User: The target is the copper chaperone PCu(A)C from Vibrionales: MKLKALALAGLLLTPLAQANNDIMVHDAYARATPPSAVNSAVFTTLMNHSDKDRAIVSATTPAAGKVELHDVIVDGDVMKMRQVQAITIPANGKAVLKPGSLHIMLFDLKSSLKEGEQIKMTLTFANGETQTFDAPVKKVMSGMKKMNHDHH

The starting nanobody, numbered sequentially along its chain, is: EVQLVESGGGLVQPGGSLTLSCAASGFTFSDYFMAWYRQAPGKKRELVAGIFTDGNTKYMDSVKGRFTISRDNAKNSVYLQMNSLRAEDTAVYYCARREDPYYGRLNSRPSWGQGTLVTVSS

In silico complex, binder last:
Amino acid sequence: MKLKALALAGLLLTPLAQANNDIMVHDAYARATPPSAVNSAVFTTLMNHSDKDRAIVSATTPAAGKVELHDVIVDGDVMKMRQVQAITIPANGKAVLKPGSLHIMLFDLKSSLKEGEQIKMTLTFANGETQTFDAPVKKVMSGMKKMNHDHH
Amino acid sequence: EVQLVESGGGLVQPGGSLTLSCAASGFTFSDYFMAWYRQAPGKKRELVAGIFTDGNTKYMDSVKGRFTISRDNAKNSVYLQMNSLRAEDTAVYYCARREDPYYGRLNSRPSWGQGTLVTVSS
Repeated sequence: MKLKALALAGLLLTPLAQANNDIMVHDAYARATPPSAVNSAVFTTLMNHSDKDRAIVSATTPAAGKVELHDVIVDGDVMKMRQVQAITIPANGKAVLKPGSLHIMLFDLKSSLKEGEQIKMTLTFANGETQTFDAPVKKVMSGMKKMNHDHH
Repeated sequence: EVQLVESGGGLVQPGGSLTLSCAASGFTFSDYFMAWYRQAPGKKRELVAGIFTDGNTKYMDSVKGRFTISRDNAKNSVYLQMNSLRAEDTAVYYCARREDPYYGRLNSRPSWGQGTLVTVSS
């Protein structure tokens, strides 16, 4: 009773090491890796419920040796990934991190990422606040798998 | 040797549909990002749609909602379903193979097929 009331009376989401609840992490996942891959990526939607722009400037995870914020540029017939200094989440808006676009790039994985696992992610915002979430490891099904040789 | 053989091109009326196919051989198909590019007369070759090794896709804006890329790793094949075709979609369409950018080498160059012509008559 006192512990729960103290957490909520401290506004549960107290200034102690906690974001002020204005950024929600939604639909986060990490790509499952083939056995030989040493890199992967994390995707998510970041929703900003405040009237101020927010930005992530870095991320970390125990699952990888190096983590960078990237986007994807298409220059004619070349698709390039490049590091960005920040990902802005507009006031009362969202930032969508998805394949082929903005993403959190994981380098030098400690081990392969297997479907059904989770990895812990920590985001650092431009104002110095941090936010931690779990990203389930997922394998996205090919669009043509249901059309194989089965007569169903 | 890497081979990419496109088929399914042809003449179609505006609003019509075509399915392009690309049969791949000479490499471990499931390890690669696969894509369709197109080149219209007098224009640079451009990415139309790509499909990553995990099945996630990327489309150019002008084809979103009309085109669908897919792959069948058991058949070493990649497809482009093209619906609601427009005169502006007239081009030679190329199948392409690239390293998957999320698992390893960044900014690799594609391997190209010979192309298949799609003509949308106005």

All structures and outcomes here are computed predictions, with no lab measurement behind them.

Does P101Y/Y102W/N107E make the binder stick better?

Reply: No, predicted binding is worse. In the starting binder's CDR3, P101 touches target M81, Y102 nestles among target R31, A41, F43, M81, P99 and H103, and N107 hydrogen-bonds to the target backbone at M81. The candidate has no reliable pose, and no single swap can be blamed.

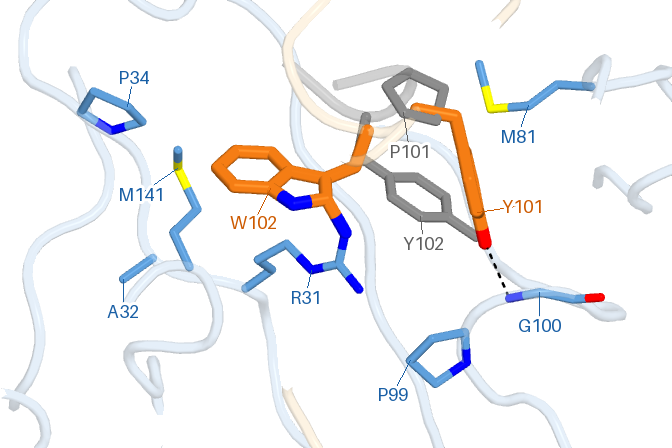
Y102W and P101Y near target R31, M81 and P99, with old side chains gray, new ones orange and target residues blue. Only one of the repeated predictions is pictured each time, with dashes for its possible hydrogen bonds; the discussion ignores those that don't recur across predictions.

User: How does F33W/D100G/P110H fare against the baseline, still the starting design?

Reply: It is predicted to fare far worse. Binder F33 rests on target M79, D100 forms a salt bridge with target R31, and P110 grazes target D77. Glycine cannot keep that bridge, which may contribute, but the new pose is uncertain.

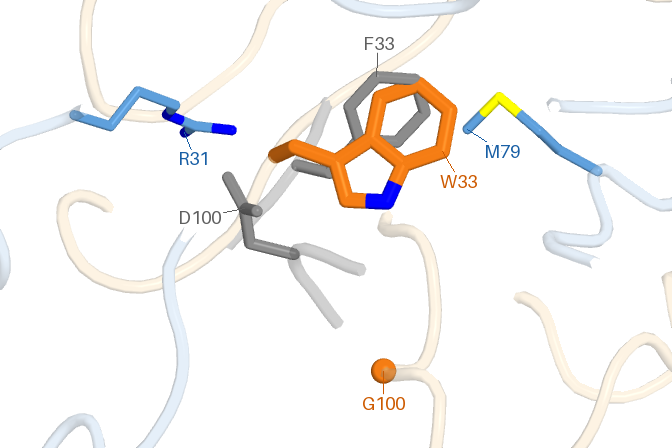
F33W and D100G laid onto the earlier pose, beside target R31 and M79.

User: Is R98G/Y102D/N107E predicted to be an improvement?

Reply: No, a predicted step backward, without a dependable pose. The swaps remove binder R98's side chain from target M79 and replace the Y102 ring with a small acid, plausibly costing packing.

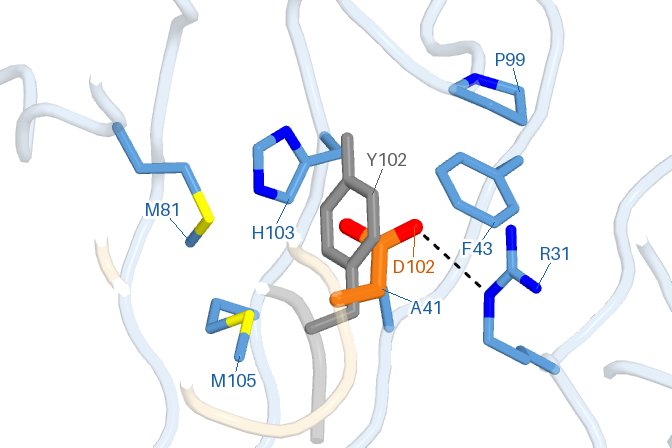
Y102D among target R31, A41, F43, M81 and H103.

User: Suppose N56S goes in. Is that an upgrade?

Reply: Yes, a predicted upgrade, and it becomes the baseline. In CDR2, N56 touches target P99 and V140, while the smaller serine keeps only P99. Framework R45 and E46 gain contacts with target D77 and G76, which may outweigh binder L106 leaving target M81.

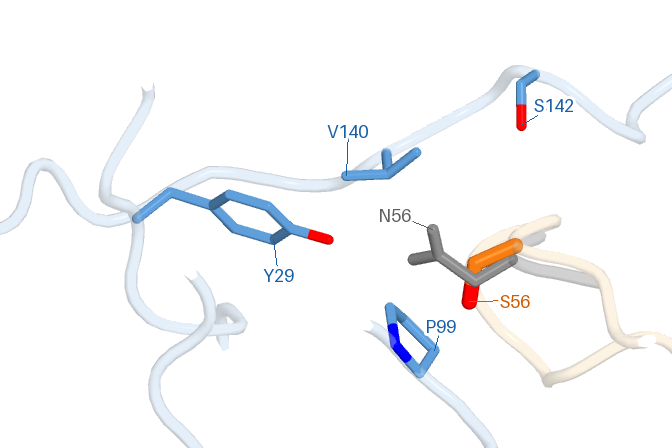
N56S beside target Y29, P99, V140 and S142.

User: Is the S108A candidate the better binder?

Reply: No, it is predicted worse. Neither side chain at this CDR3 position steadily touches the target, so the effect looks indirect. Despite gains elsewhere, binder R45, R98 and Y103 lose hydrogen bonds to target D77, M79 and R31, respectively.

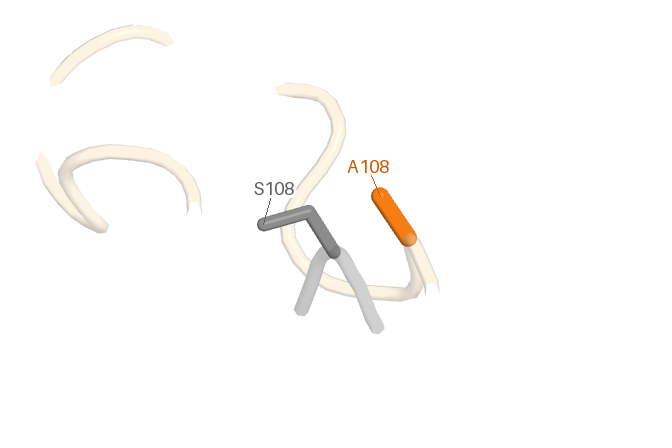
S108A, with the old binder laid onto the new pose and no target residue nearby.

User: Does G55I/D100S/Y102E make it stick better?

Reply: No, predicted binding is far worse, with no trustworthy pose. Binder G55 only brushes the target around V140, so losing D100's salt bridge and Y102's ring seems the likelier cause.

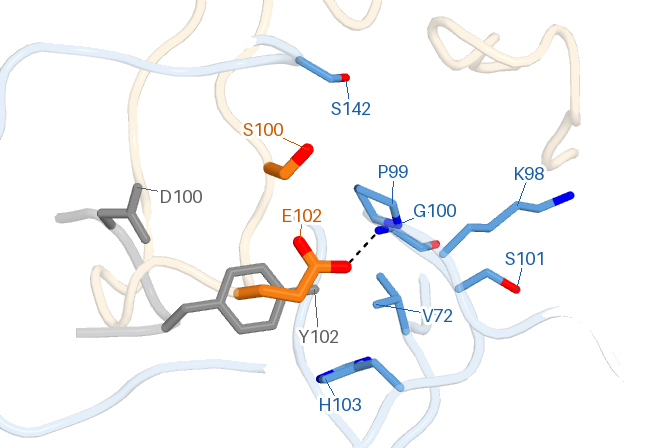
Y102E and D100S near target P99, G100 and H103.

User: How does N107R fare?

Reply: About equally in the prediction, so the baseline stays. Binder N107's contacts with target K80 and M81 vanish, and arginine finds no steady partner. The pose shifts, and new packing, including binder F52 against target M79, may compensate.

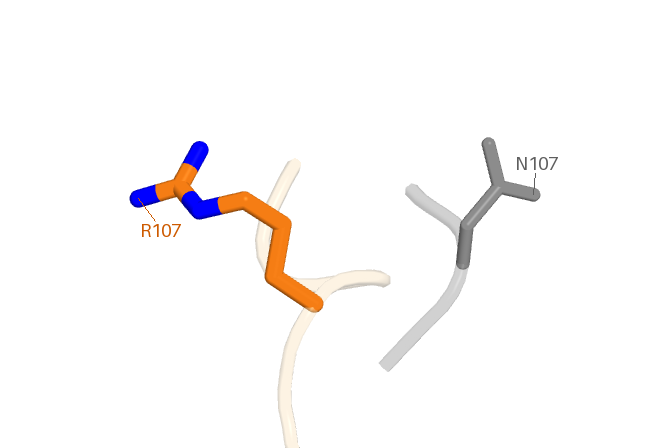
N107R, with the old binder laid onto the new pose and no target residue nearby.

User: Would K58R/N107E improve on the baseline?

Reply: No, it is a large predicted step backward. Binder position 58 keeps its hydrogen bond to target G100. E107 touches target V78 and K80 but lacks asparagine's bond to M81, and binder R98 loses its bond to target M79. Those losses may matter, though neither swap is isolated.

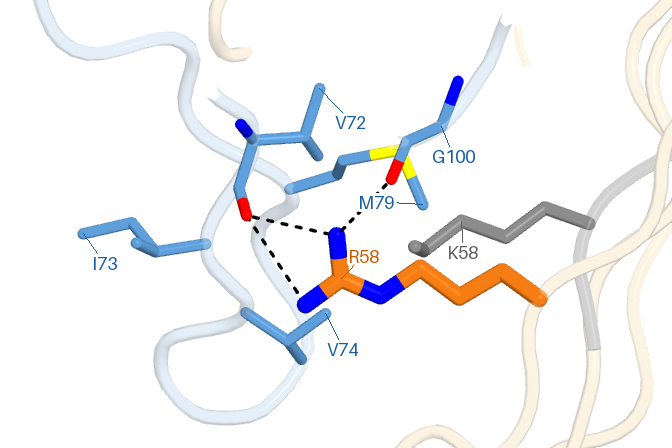
K58R beside target V72, V74, M79 and G100.

User: Suppose Y102D goes in alone. An upgrade?

Reply: No, a large predicted downgrade, with no settled pose. The binder's tyrosine fills a largely nonpolar pocket around target A41, F43 and M81 and hydrogen-bonds to the backbone of target G100. Aspartate is probably too short, and its charge costly to bury.

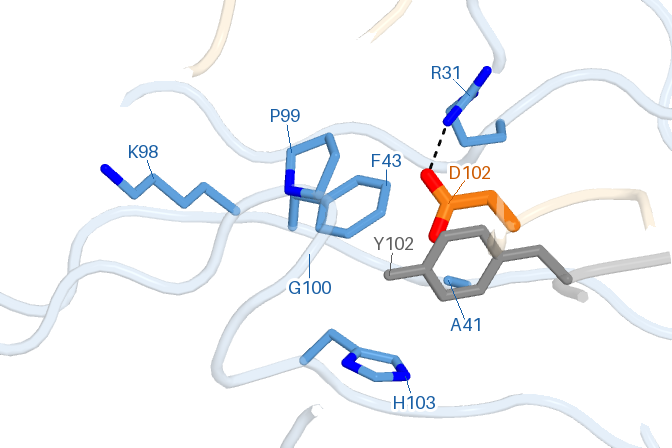
Y102D among target A41, F43, P99 and G100.

User: Is E99D/N107S the better binder?

Reply: Yes, it is predicted better, and both swaps join the baseline. Neither new CDR3 residue steadily touches the target, and N107's contacts disappear. The pose shifts, bringing binder L47, F52 and D54 against target D77, M79 and P99. Similar gains accompany N107R, so they don't fully explain the improvement.

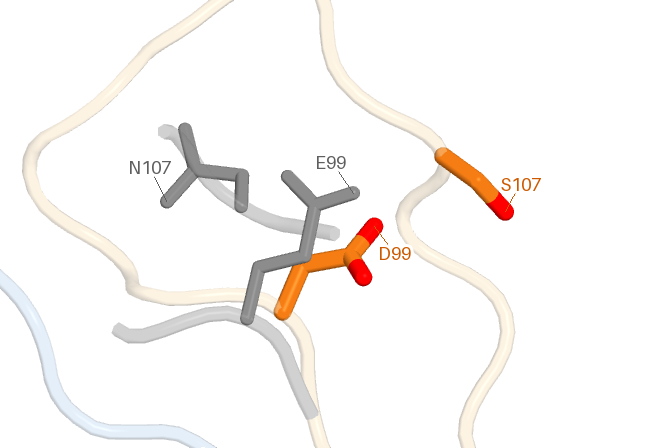
N107S and E99D, with the old binder laid onto the new pose and no target residue nearby.

User: Does T53S/S56D tighten binding?

Reply: No, predicted binding is far worse. In CDR2, T53 hydrogen-bonds to the target backbone at V140 and S142, and S56 lies against target P99. Losing a methyl group or adding charge could unsettle this loop, but the pose is unresolved.

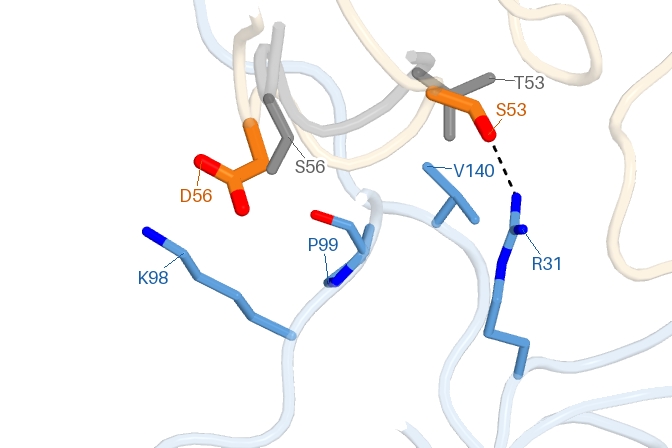
T53S and S56D near target R31, K98, P99 and V140.

User: How does F52V/L106S compare?

Reply: It fares far worse computationally, with no reliable placement. Binder F52 covers target M79, P99 and G100, whereas L106 has no steady contact. That suggests, without proving, that valine is too small to replace the ring.

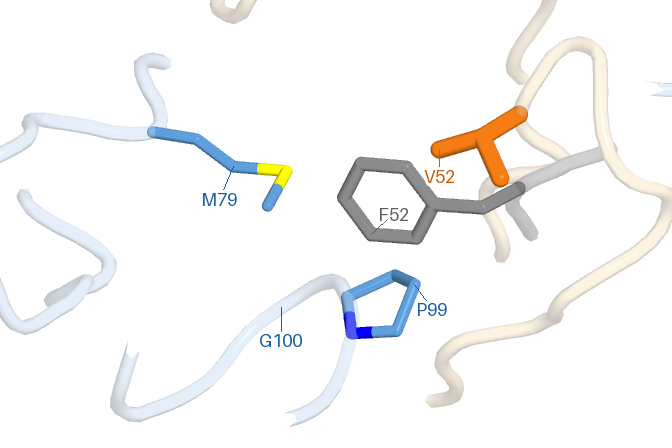
F52V beside target M79, P99 and G100.

User: Is S30H/G104T an improvement?

Reply: No, a big predicted step backward. In CDR1, histidine loses serine's contact with target M141. Binder G104 skims target V38 and N39, and threonine only N39. The pose shifts and binder L47 leaves target D77 and M79, perhaps because CDR3 needs glycine's flexibility.

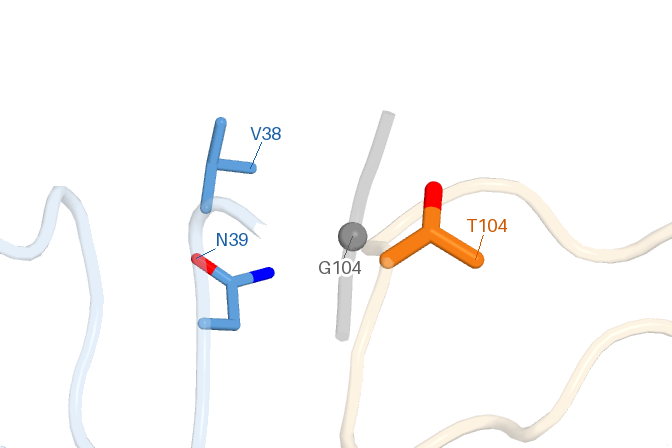
G104T beside target V38 and N39.

User: Suppose P101F is swapped in. Would that be an upgrade?

Reply: No, a steep predicted downgrade. Binder P101 sits against target M81, and the candidate cannot be placed confidently. With its present neighbors, the loop may not accommodate a bulky ring.

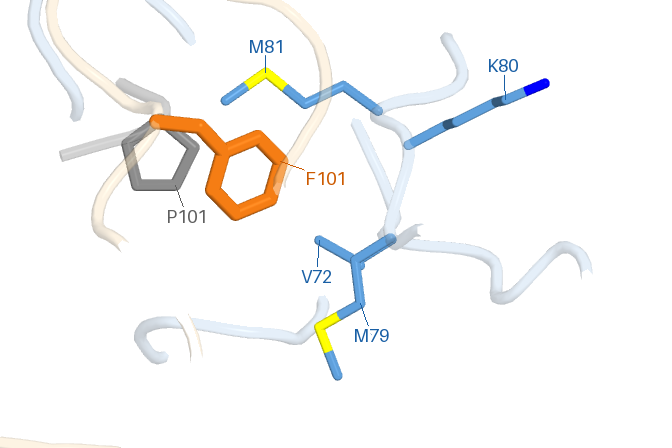
P101F near target V72, M79, K80 and M81.

User: Is the Y103H candidate the better binder?

Reply: No, it is predicted worse. Histidine keeps most of tyrosine's contacts along target R31 to A37, but loses packing against A32 and backbone hydrogen bonds with target V38 and N39. The larger ring seems to seat CDR3 better along this loop.

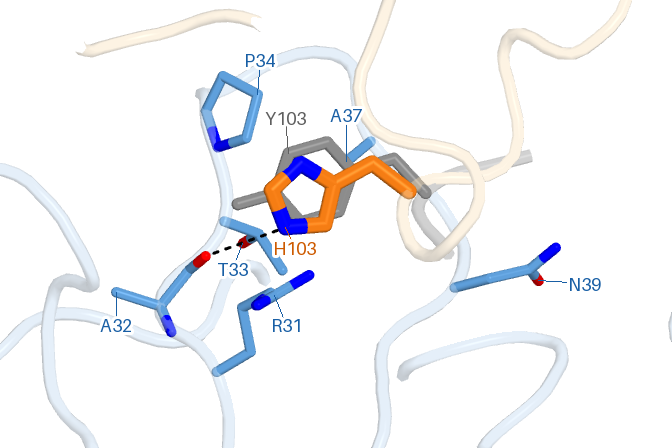
Y103H against target R31, A32, P34, A37 and N39.

User: Does D100Y/Y102T make it stick better?

Reply: No, binding is expected to be far worse, and no clear pose emerges. The binder again gives up both the acid paired with target R31 and its pocket-filling ring.

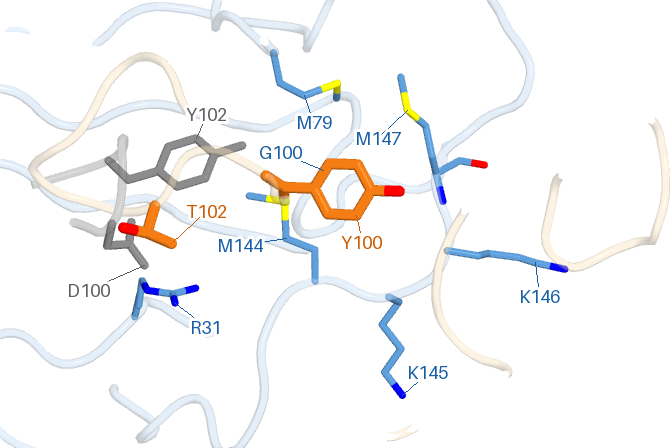
Y102T and D100Y with target R31, M79 and G100.

User: How does S107R/S108A fare?

Reply: It is predicted to fare better and becomes the baseline. Binder R107 hydrogen-bonds to target S36, where serine has no steady partner, while position 108 still makes no lasting contact. On an earlier baseline, arginine alone is neutral and alanine alone harmful, so context appears to matter.

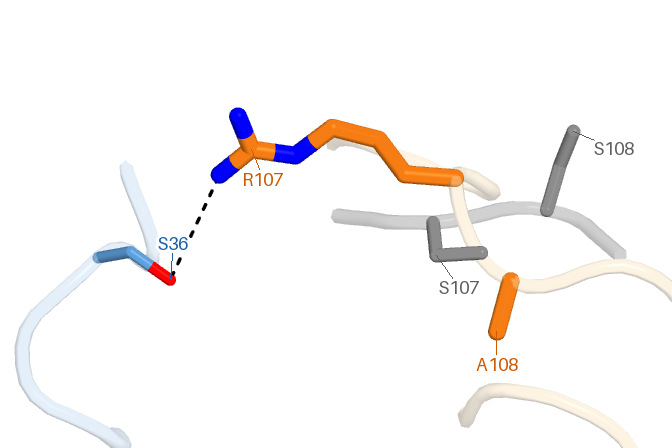
S107R and S108A with target S36.

User: Is R98L/D99R/P101F an improvement?

Reply: Yes, a predicted improvement, and all three carry forward. Binder R98 only grazes target D77, whereas leucine lies against M79. F101 extends proline's contact with target M81 to V72 and M79, and binder position 99 still lacks a steady partner. Nonpolar side chains suit this methionine-rich surface. Since P101F alone does badly, the neighboring swaps or the updated baseline probably help the ring fit.

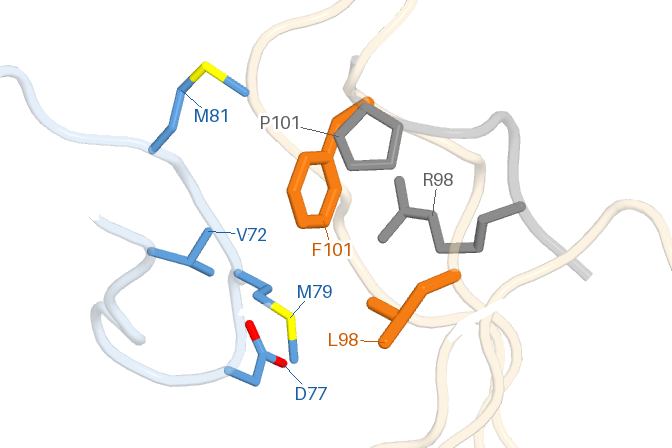
P101F and R98L against target V72, D77, M79 and M81.

User: Which design is best overall?

Reply: That candidate, which is predicted to bind far better than the start. It carries N56S/R98L/E99R/P101F/N107R/S108A: EVQLVESGGGLVQPGGSLTLSCAASGFTFSDYFMAWYRQAPGKKRELVAGIFTDGSTKYMDSVKGRFTISRDNAKNSVYLQMNSLRAEDTAVYYCARLRDFYYGRLRARPSWGQGTLVTVSS

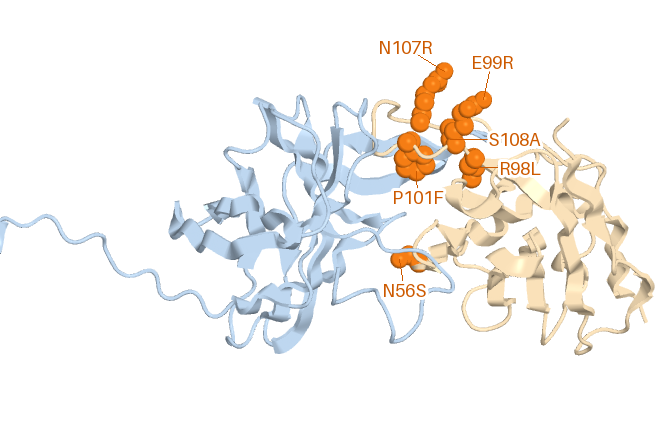
The final complex, target pale blue and binder pale orange, with side chains that differ from the start as orange spheres.

User: What does this target want from a binder?

Reply: The predictions favor tyrosine at binder 102 in the pocket around target F43, another at 103 along the target's A32 to N39 loop, and probably an acid at 100 facing target R31. They favor nonpolar cover for target V72, M79 and M81 from binder F52, L98 and F101, though F101 works only alongside other swaps. In CDR2, they favor a small, neutral serine at 56, with T53 and K58 bonding to the target backbone. Binder 107 is more adaptable, its arginine ending up against target V78 and K80.

They disfavor an acid at binder 102, histidine at 103, and combinations that shrink F52, remove D100 or put an acid at 56 or 107.